A site made mostly of β-strands poses an awkward chemical problem. Greasy side chains lie next to polar ones and to backbone groups that need hydrogen-bond partners, so a binder has to cover the first kind without leaving the others stranded away from water. The target here, a Roadblock/LC7 domain-containing protein from Paraburkholderia, offers such a surface to a helical minibinder of 88 residues.

The target sequence: MTTASDWVNGSQEATPESLRTLVKYLELSLDKGKSVVIMRQETGEFSVSLGDPSDDENPLKRQGTLAAGIASEILAFTRPGANLITSEGETYRFFRSFAQVGQAGAVVFAPS

The starting binder: SNNLSEKELLILYRHFKGEYLFEKAKGENQELVDLLKELVDVYEIIEKALLNGDEKSVKKYTKELIKVAEKLKEKFGIDYKEVIAFLQ

Folding the sequences together gives this model.
């Protein structure tokens, strides 16, 4: 059997829960032409919203919450700026940046 | 090279103010927080100079802003040119 570097392709199975979670939200944001916006809450957990933080007319739409460990891994496994990740055979391109939302800082993942 | 448009300056401000607030709240990397604060502070000087029509100060402090931003790239890999290019 000539599974070239296919057990490297087993990297889909090794894709951490954190990145699979990010991809789930990236897919949702792609459908709406928006970005994934992650903000630290006072509890230490992170909120996940969809929207464009520069668009004052359309508020961010809350989608869920990330445990601090998951959010930390997402930040550890992505870089500032341009990113390319592969999950379950699909490639996702996005730009990681920051924005101010009210009085707080937010991490923004924008599909490119 | 040492010139940024007002649009480019605003893009950088929104981005780096957000990063400053995020990293400050996280409290894990004081060197990064301090450098981000310096960059935000320089931008606010430029903004006041723009409001006052002080073109000399705008030019001077835009050069200072770029120097701080280059230090961010050198120390932390944060490339302000990529930020401008993507968010424009």
């Amino acid at each position: 059997m000539t599974t070239a570097s296919d057990w490297v392709n087993g990297s889909q199975e090794a894709t951490p829960e954190s990145l699979r979670t990010l991809v789930k939200y990236l897919e949702l944001s792609l459908d709406k032409g928006k970005s994934v916006v992650i903000m630290r809450q006072e509890t230490g957990e992170f909120s996940v919203s969809l929207g464009d933080p520069s668009d004052d007319e359309n508020p961010l739409k809350r989608q869920g919450t990330l445990a601090a460990g998951i959010a930390s891994e997402i930040l550890a496994f992505t870089r500032p700026g341009a990113n390319l990740i592969t999950s379950e055979g699909e490639t996702y391109r996005f730009f990681r940046s920051f924005a101010q939302v009210g009085q707080a800082g937010a991490v923004v993942f924008a599909p490119s | 090279s040492n010139n940024l448009s007002e649009k480019e300056l605003l893009i950088l401000y929104r981005h780096f103010k957000g990063e400053y607030l995020f990293e400050k709240a996280k409290g894990e990397n004081q060197e990064l927080v301090d450098l981000l604060k310096e960059l935000v502070d320089v931008y606010e000087i430029i903004e006041k100079a723009l409001l006052n029509g002080d073109e000399k100060s705008v030019k001077k402090y835009t050069k200072e802003l770029i120097k701080v931003a280059e230090k961010l790239k050198e120390k932390f890999g944060i490339d302000y040119k990529e930020v401008i290019a993507f968010l424009q």

All structures and binding changes described here are a computational model's predictions, not experimental observations. Each variant is built on the best design so far, the incumbent, and compared with it.

The first variant changes F to L at position 86, in the binder's fourth helix, where the ring rests against the target's F95, A110 and S112. The modelled interaction gets weaker. Leucine reaches only F95, and a branched side chain may suit that aromatic neighbor less well than a flat ring does.

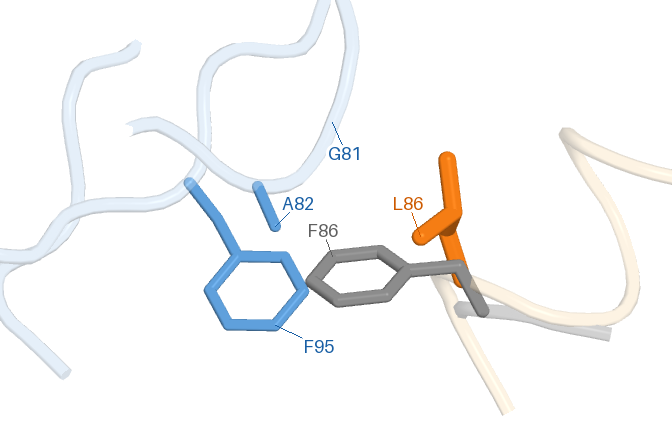
F to L at position 86 near target G81, A82 and F95, with the old binder overlaid on the new pose, the old side chain gray, the new one orange and target residues blue. Dashes in these pictures mark polar contacts in a single prediction; the description keeps to bonds found in a majority of the models.

In the first helix, R to K at position 14 alters a residue that only grazes the target's S54, F98, A99 and Q100. The calculation strongly disfavors it, and no reliable binding pose emerges. The charge is unchanged, so arginine's reach or its broad guanidinium group may matter, though its faint contacts do not explain so large an effect.

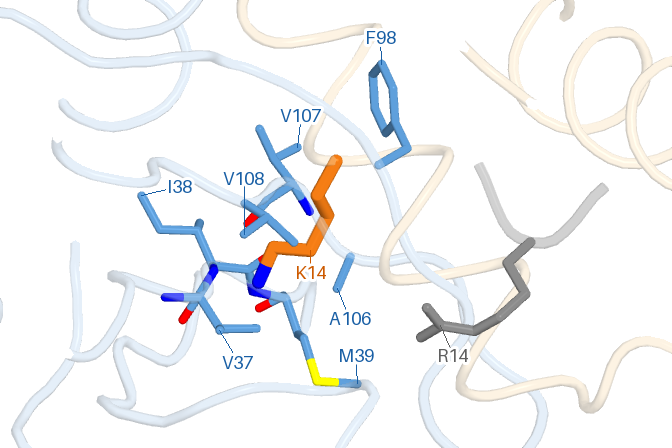
R to K at position 14, overlaid on the earlier pose, with target I38, F98 and V107.

F to D at position 22 replaces a first-helix ring nestled among the target's F46, L75, F98, G105 and V107. This is predicted to be severely damaging, and the binder can no longer be placed with confidence. Burying a short, charged carboxylate in this hydrophobic pocket probably costs too much.

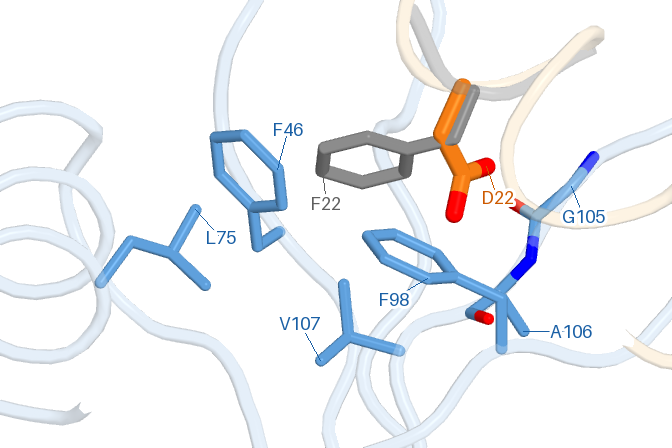
F to D at position 22, overlaid on the earlier pose, among target F46, L75, F98 and V107.

The next variant combines L to I at position 10, H to F at position 15 and F to H at position 86. Binder L10 has no consistent target contact, H15 lies against target S97 and F98 and hydrogen-bonds to the F98 backbone, and F86 covers the patch around target F95. The combination is heavily disfavored by the calculation. It yields no dependable pose, and the blame cannot be divided from this variant alone.

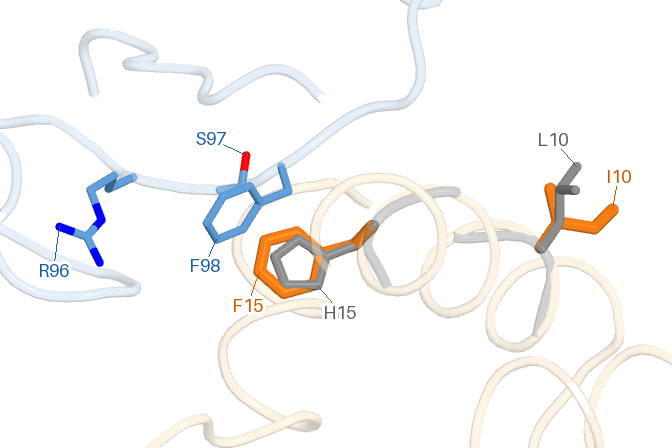
H to F at position 15 and L to I at position 10, overlaid on the earlier pose, with target R96, S97 and F98.

Taken alone, F to H at position 86 swaps the ring beside target F95, A110 and S112 for a smaller, more polar one. The modelled interaction gets stronger, and this variant becomes the incumbent. Like leucine, histidine touches only F95, so the contacts do not explain the gain, although a polar ring may suit this spot. The preceding loss therefore seems to involve position 10, position 15 or both.

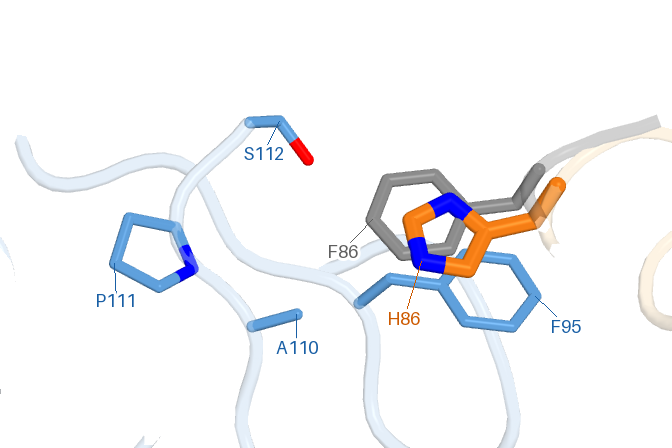
F to H at position 86, with target F95, A110 and S112.

With H86 in place come H to F at position 15, E to L at position 19 and F to W at position 22. Binder H15 makes its backbone hydrogen bond, E19 leans on target F98, and F22 occupies the hydrophobic pocket. The set is predicted to be damaging. All three new residues keep the old neighbors, but phenylalanine cannot make the hydrogen bond, a plausible cause of the loss.

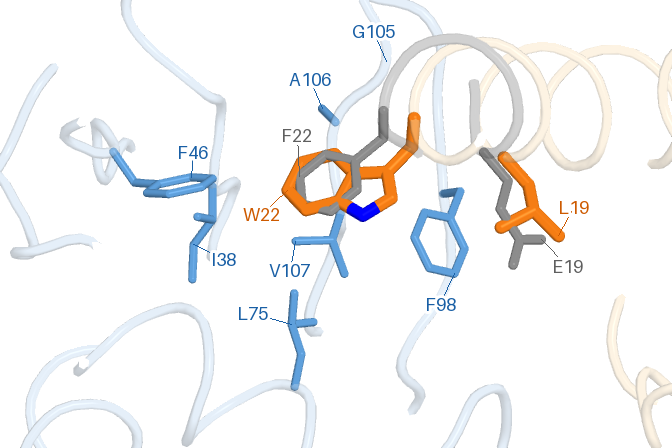
F to W at position 22 and E to L at position 19, with target F46, L75, F98 and V107.

Another variant joins E to L at position 19 and F to W at position 22 with H to Y at position 86, where histidine touches target F95. The calculation favors it, and all three mutations are carried forward. Binder L19 rests on target F98, W22 fills the same pocket, and Y86 stays on target F95, while binder E82 loses its contact with F95.

Leucine may be a better nonpolar partner for F98, and tryptophan may bury more surface, but no single mutation can take the credit. The contrast with the previous variant casts suspicion on phenylalanine at position 15, though position 86 differs too.

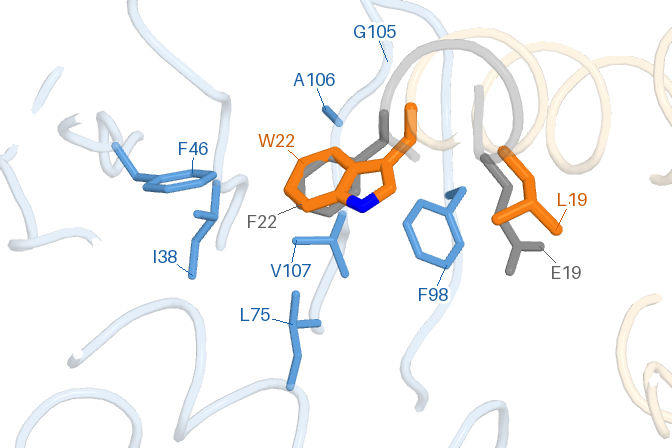
F to W at position 22 and E to L at position 19, with target I38, F46, L75 and F98.

L to V at position 21 shortens a first-helix side chain lying against the target's Q100 and A104. This weakens the modelled interaction. Valine touches A104 and G105 but not Q100, which suggests that leucine's extra reach is useful.

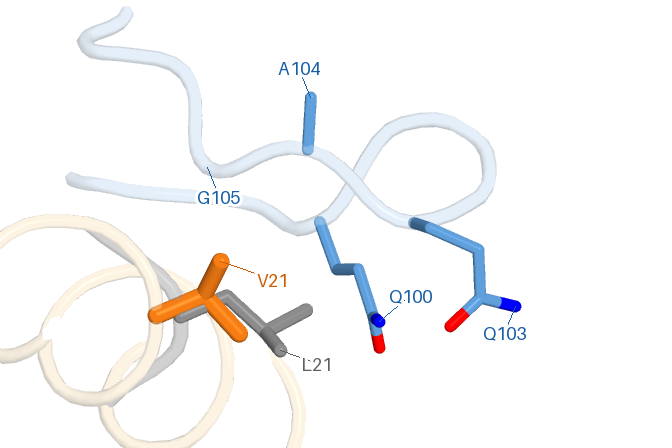
L to V at position 21, with target Q100, A104 and G105.

L to K at position 21 offers the same target residues, Q100 and A104, a long, charged neighbor. The mutation is disfavored by the calculation. Lysine hydrogen-bonds to both the side chain and the backbone of target Q103, but gives up leucine's packing. Such bonds compete with water and probably fail to repay that loss.

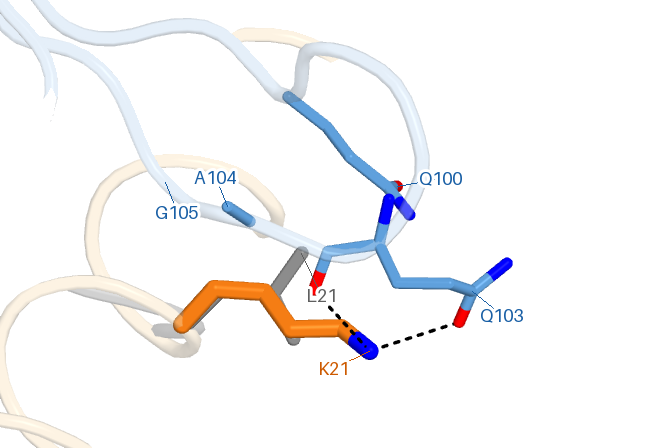
L to K at position 21, with target Q100, Q103 and A104.

Back in the fourth helix, L to F at position 87 enlarges a residue that touches target F95. It is predicted to be advantageous and joins the incumbent. The new ring lies against target S97, while binder E82 regains contact with F95 and forms a hydrogen bond to the backbone of target A82. The benefit may thus come partly from how the whole helix settles.

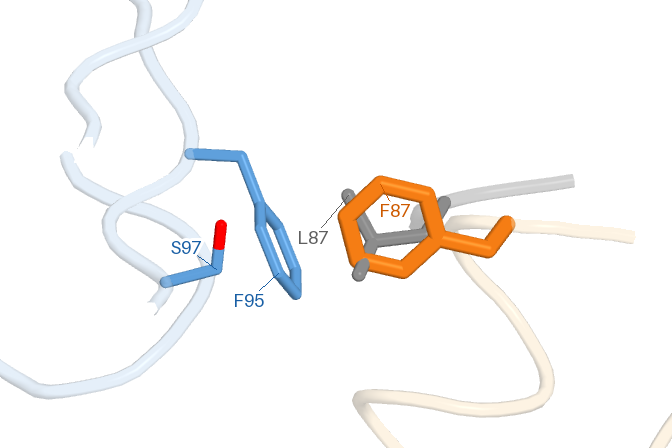
L to F at position 87, with target F95 and S97.

K to L at position 17 removes a charge from a first-helix residue resting on target Q100. The change is predicted to be tolerated, with essentially no difference, and the incumbent keeps its lysine. Leucine meets Q100 as well, so the contact probably depends more on a hydrocarbon chain than on charge.

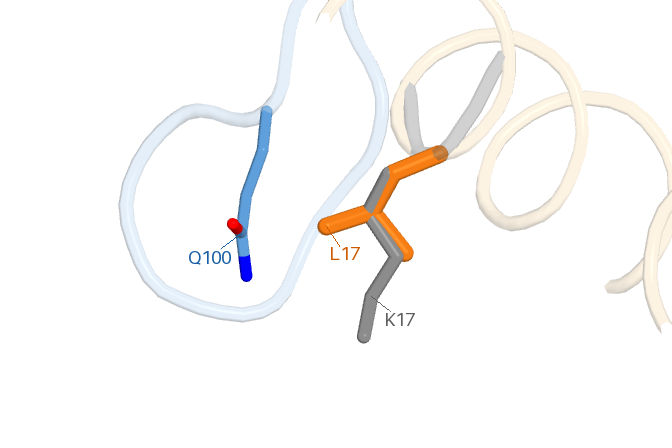
K to L at position 17, with target Q100.

G to Y at position 18 adds a large ring where the first helix skims the target's F98, A99, Q100, G105 and A106. The modelled interaction gets far weaker, with no trustworthy pose. Glycine has no side chain, and the helix may pass too close to the strands here to admit one.

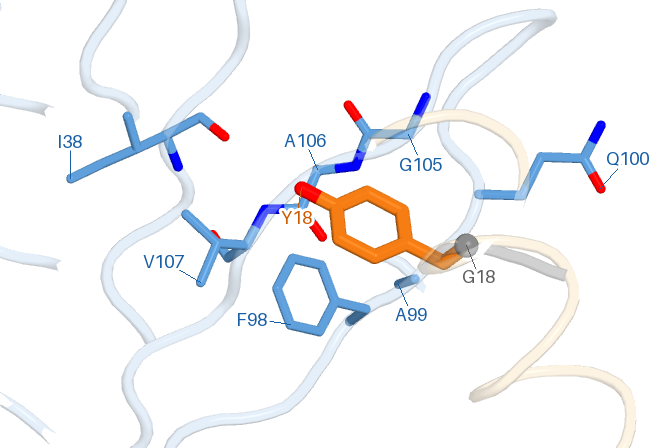
G to Y at position 18, overlaid on the earlier pose, with target F98, A99, Q100 and G105.

H to Y at position 15 exchanges one polar ring for another, at the residue that touches target S97 and F98 and bonds to the F98 backbone. The calculation disfavors the exchange. Tyrosine keeps both neighbors but loses the hydrogen bond, probably because its hydroxyl sits too far out to stand in for a histidine nitrogen.

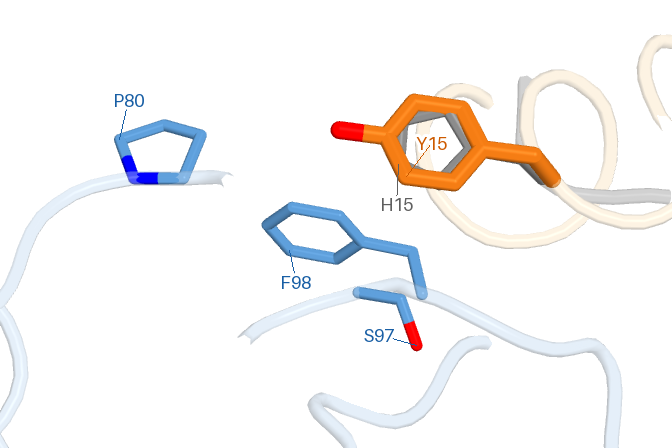
H to Y at position 15, with target P80, S97 and F98.

H to L at position 15, K to H at position 17 and V to W at position 83 arrive together. Beforehand, binder H15 bonds to target F98, K17 rests on target Q100, and V83, in the fourth helix, just brushes target F95. The trio is predicted to be very damaging.

Binder H17 hydrogen-bonds to Q100 and W83 reaches F95 and F98, but L15 makes little contact and loses the backbone bond. Binder W22 also trades F98 for target I38 and M39. The missing bond and the added bulk may both disturb the fit, but their effects cannot be separated.

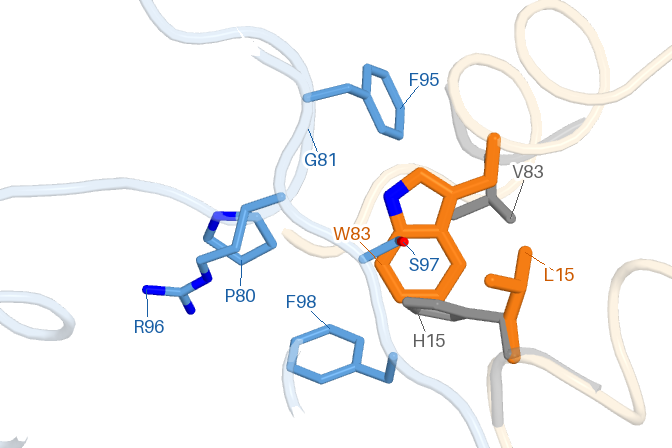
V to W at position 83 and H to L at position 15, with target F95, S97 and F98.

E to R at position 82 reverses the charge of a residue that touches target G81 and F95 and bonds to the backbone of target A82. The result is a weaker modelled interaction. Arginine makes only glancing contact with A82 and F95, and the bond is gone. A likely reason is that glutamate can accept a hydrogen bond from a backbone NH, whereas arginine's side chain is a donor.

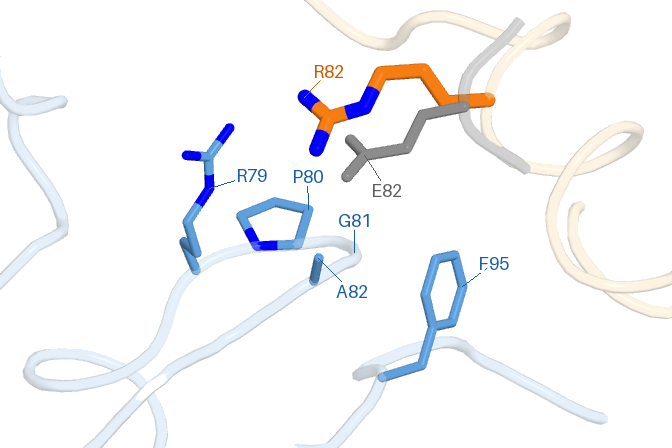
E to R at binder position 82, with target G81, A82 and F95.

G to M at position 18 places a flexible side chain where glycine lightly meets the target strands around A99 and G105. The calculation strongly disfavors it and gives no convincing pose. Even a chain that can bend appears to find no room.

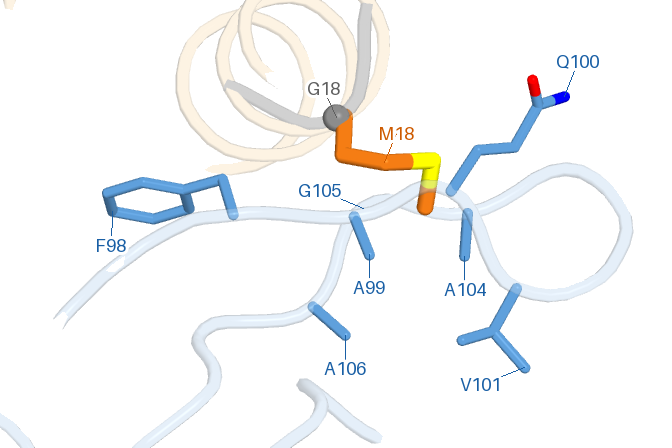
G to M at position 18, overlaid on the earlier pose, with target F98, A99, Q100 and G105.

G to S at position 18 makes a much smaller addition against the same strands. It is predicted to be highly damaging, again leaving the binder without a reliable placement. With aromatic, flexible and small polar residues faring alike, the simplest inference is that this close approach needs glycine.

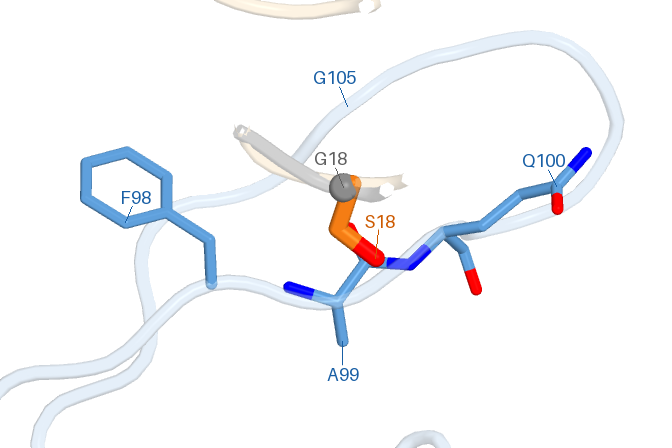
G to S at position 18, overlaid on the earlier pose, with target F98, A99, Q100 and G105.

Another combination changes L to I at position 19, Y to W at position 86 and F to Y at position 87, whose target partners are F98, F95 and S97 respectively. The modelled interaction becomes much weaker. Binder I19 and W86 keep their partners, but Y87 only grazes S97 and F98, and binder E82 loses both its backbone bond and its F95 contact. The larger rings may unseat the fourth helix, though no mutation is isolated.

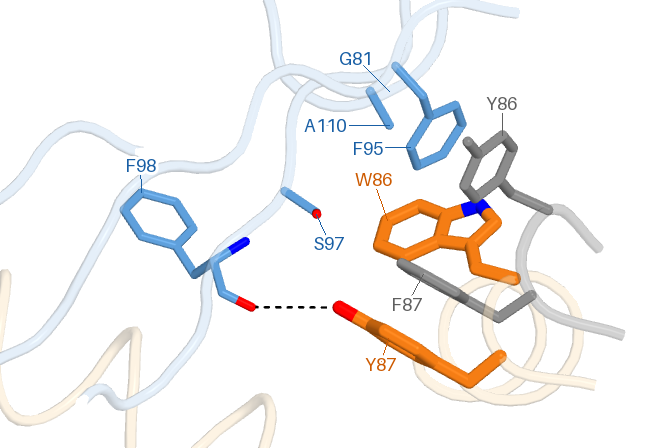
Y to W at position 86 and F to Y at position 87, with target F95, S97 and F98.

H to I at position 15, E to A at position 82 and V to L at position 83 alter both residues that bond to the target's backbone, along with the valine that brushes target F95. This variant is strongly disfavored by the calculation.

Both bonds disappear. Binder I15 touches only F98, and the new alanine scarcely reaches F95, though L83 now rests against it. Binder W22 again leaves F98 for target I38 and M39, and binder K26 meets target R40. The added packing probably cannot make up for the lost polar anchors, but each mutation's share is unknown.

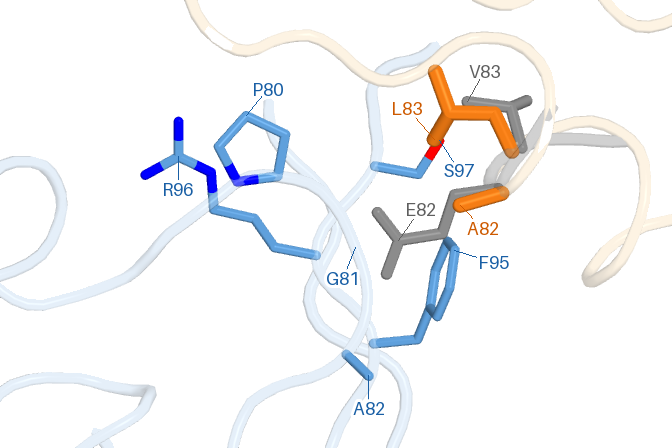
E to A at position 82 and V to L at position 83, with target G81, A82 and F95.

The best design overall carries E to L at position 19, F to W at position 22, F to Y at position 86 (by way of histidine) and L to F at position 87. The calculation favors it by a wide margin over the start, and its interface is predicted with confidence.

Its sequence: SNNLSEKELLILYRHFKGLYLWEKAKGENQELVDLLKELVDVYEIIEKALLNGDEKSVKKYTKELIKVAEKLKEKFGIDYKEVIAYFQ

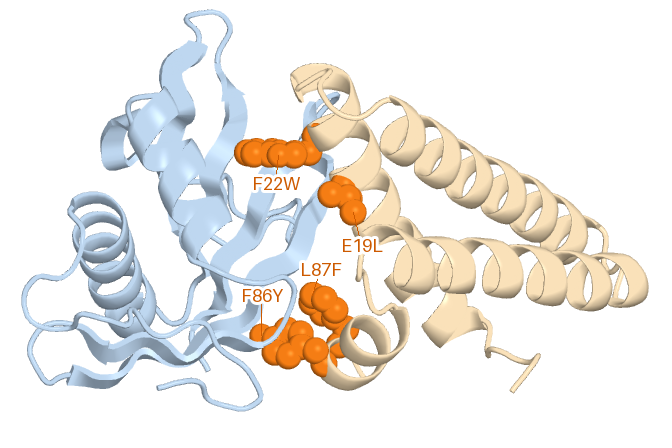
The whole final complex, with the target pale blue, the binder pale orange and side chains that differ from the start as orange spheres.

Against this target, the predictions favor close hydrophobic packing held in place by hydrogen bonds to the target's backbone. On the binder's first helix, that means a large aromatic at position 22 for the pocket lined by target F46, L75, F98 and V107, glycine at 18, leucine at 21 and histidine at 15 to bond with the F98 backbone. Arginine at 14 is strongly preferred to lysine, for unclear reasons, while position 17 accepts lysine or leucine.

On the fourth helix, they favor glutamate at 82 for the backbone of target A82, a polar ring at 86 against target F95, and phenylalanine at 87 against target S97. Binder L19, W22 and Y86 are supported only as a group. The changes to avoid, by these predictions, are a carboxylate in the hydrophobic pocket, a side chain at position 18, and giving up either backbone hydrogen bond, even in exchange for new contacts elsewhere.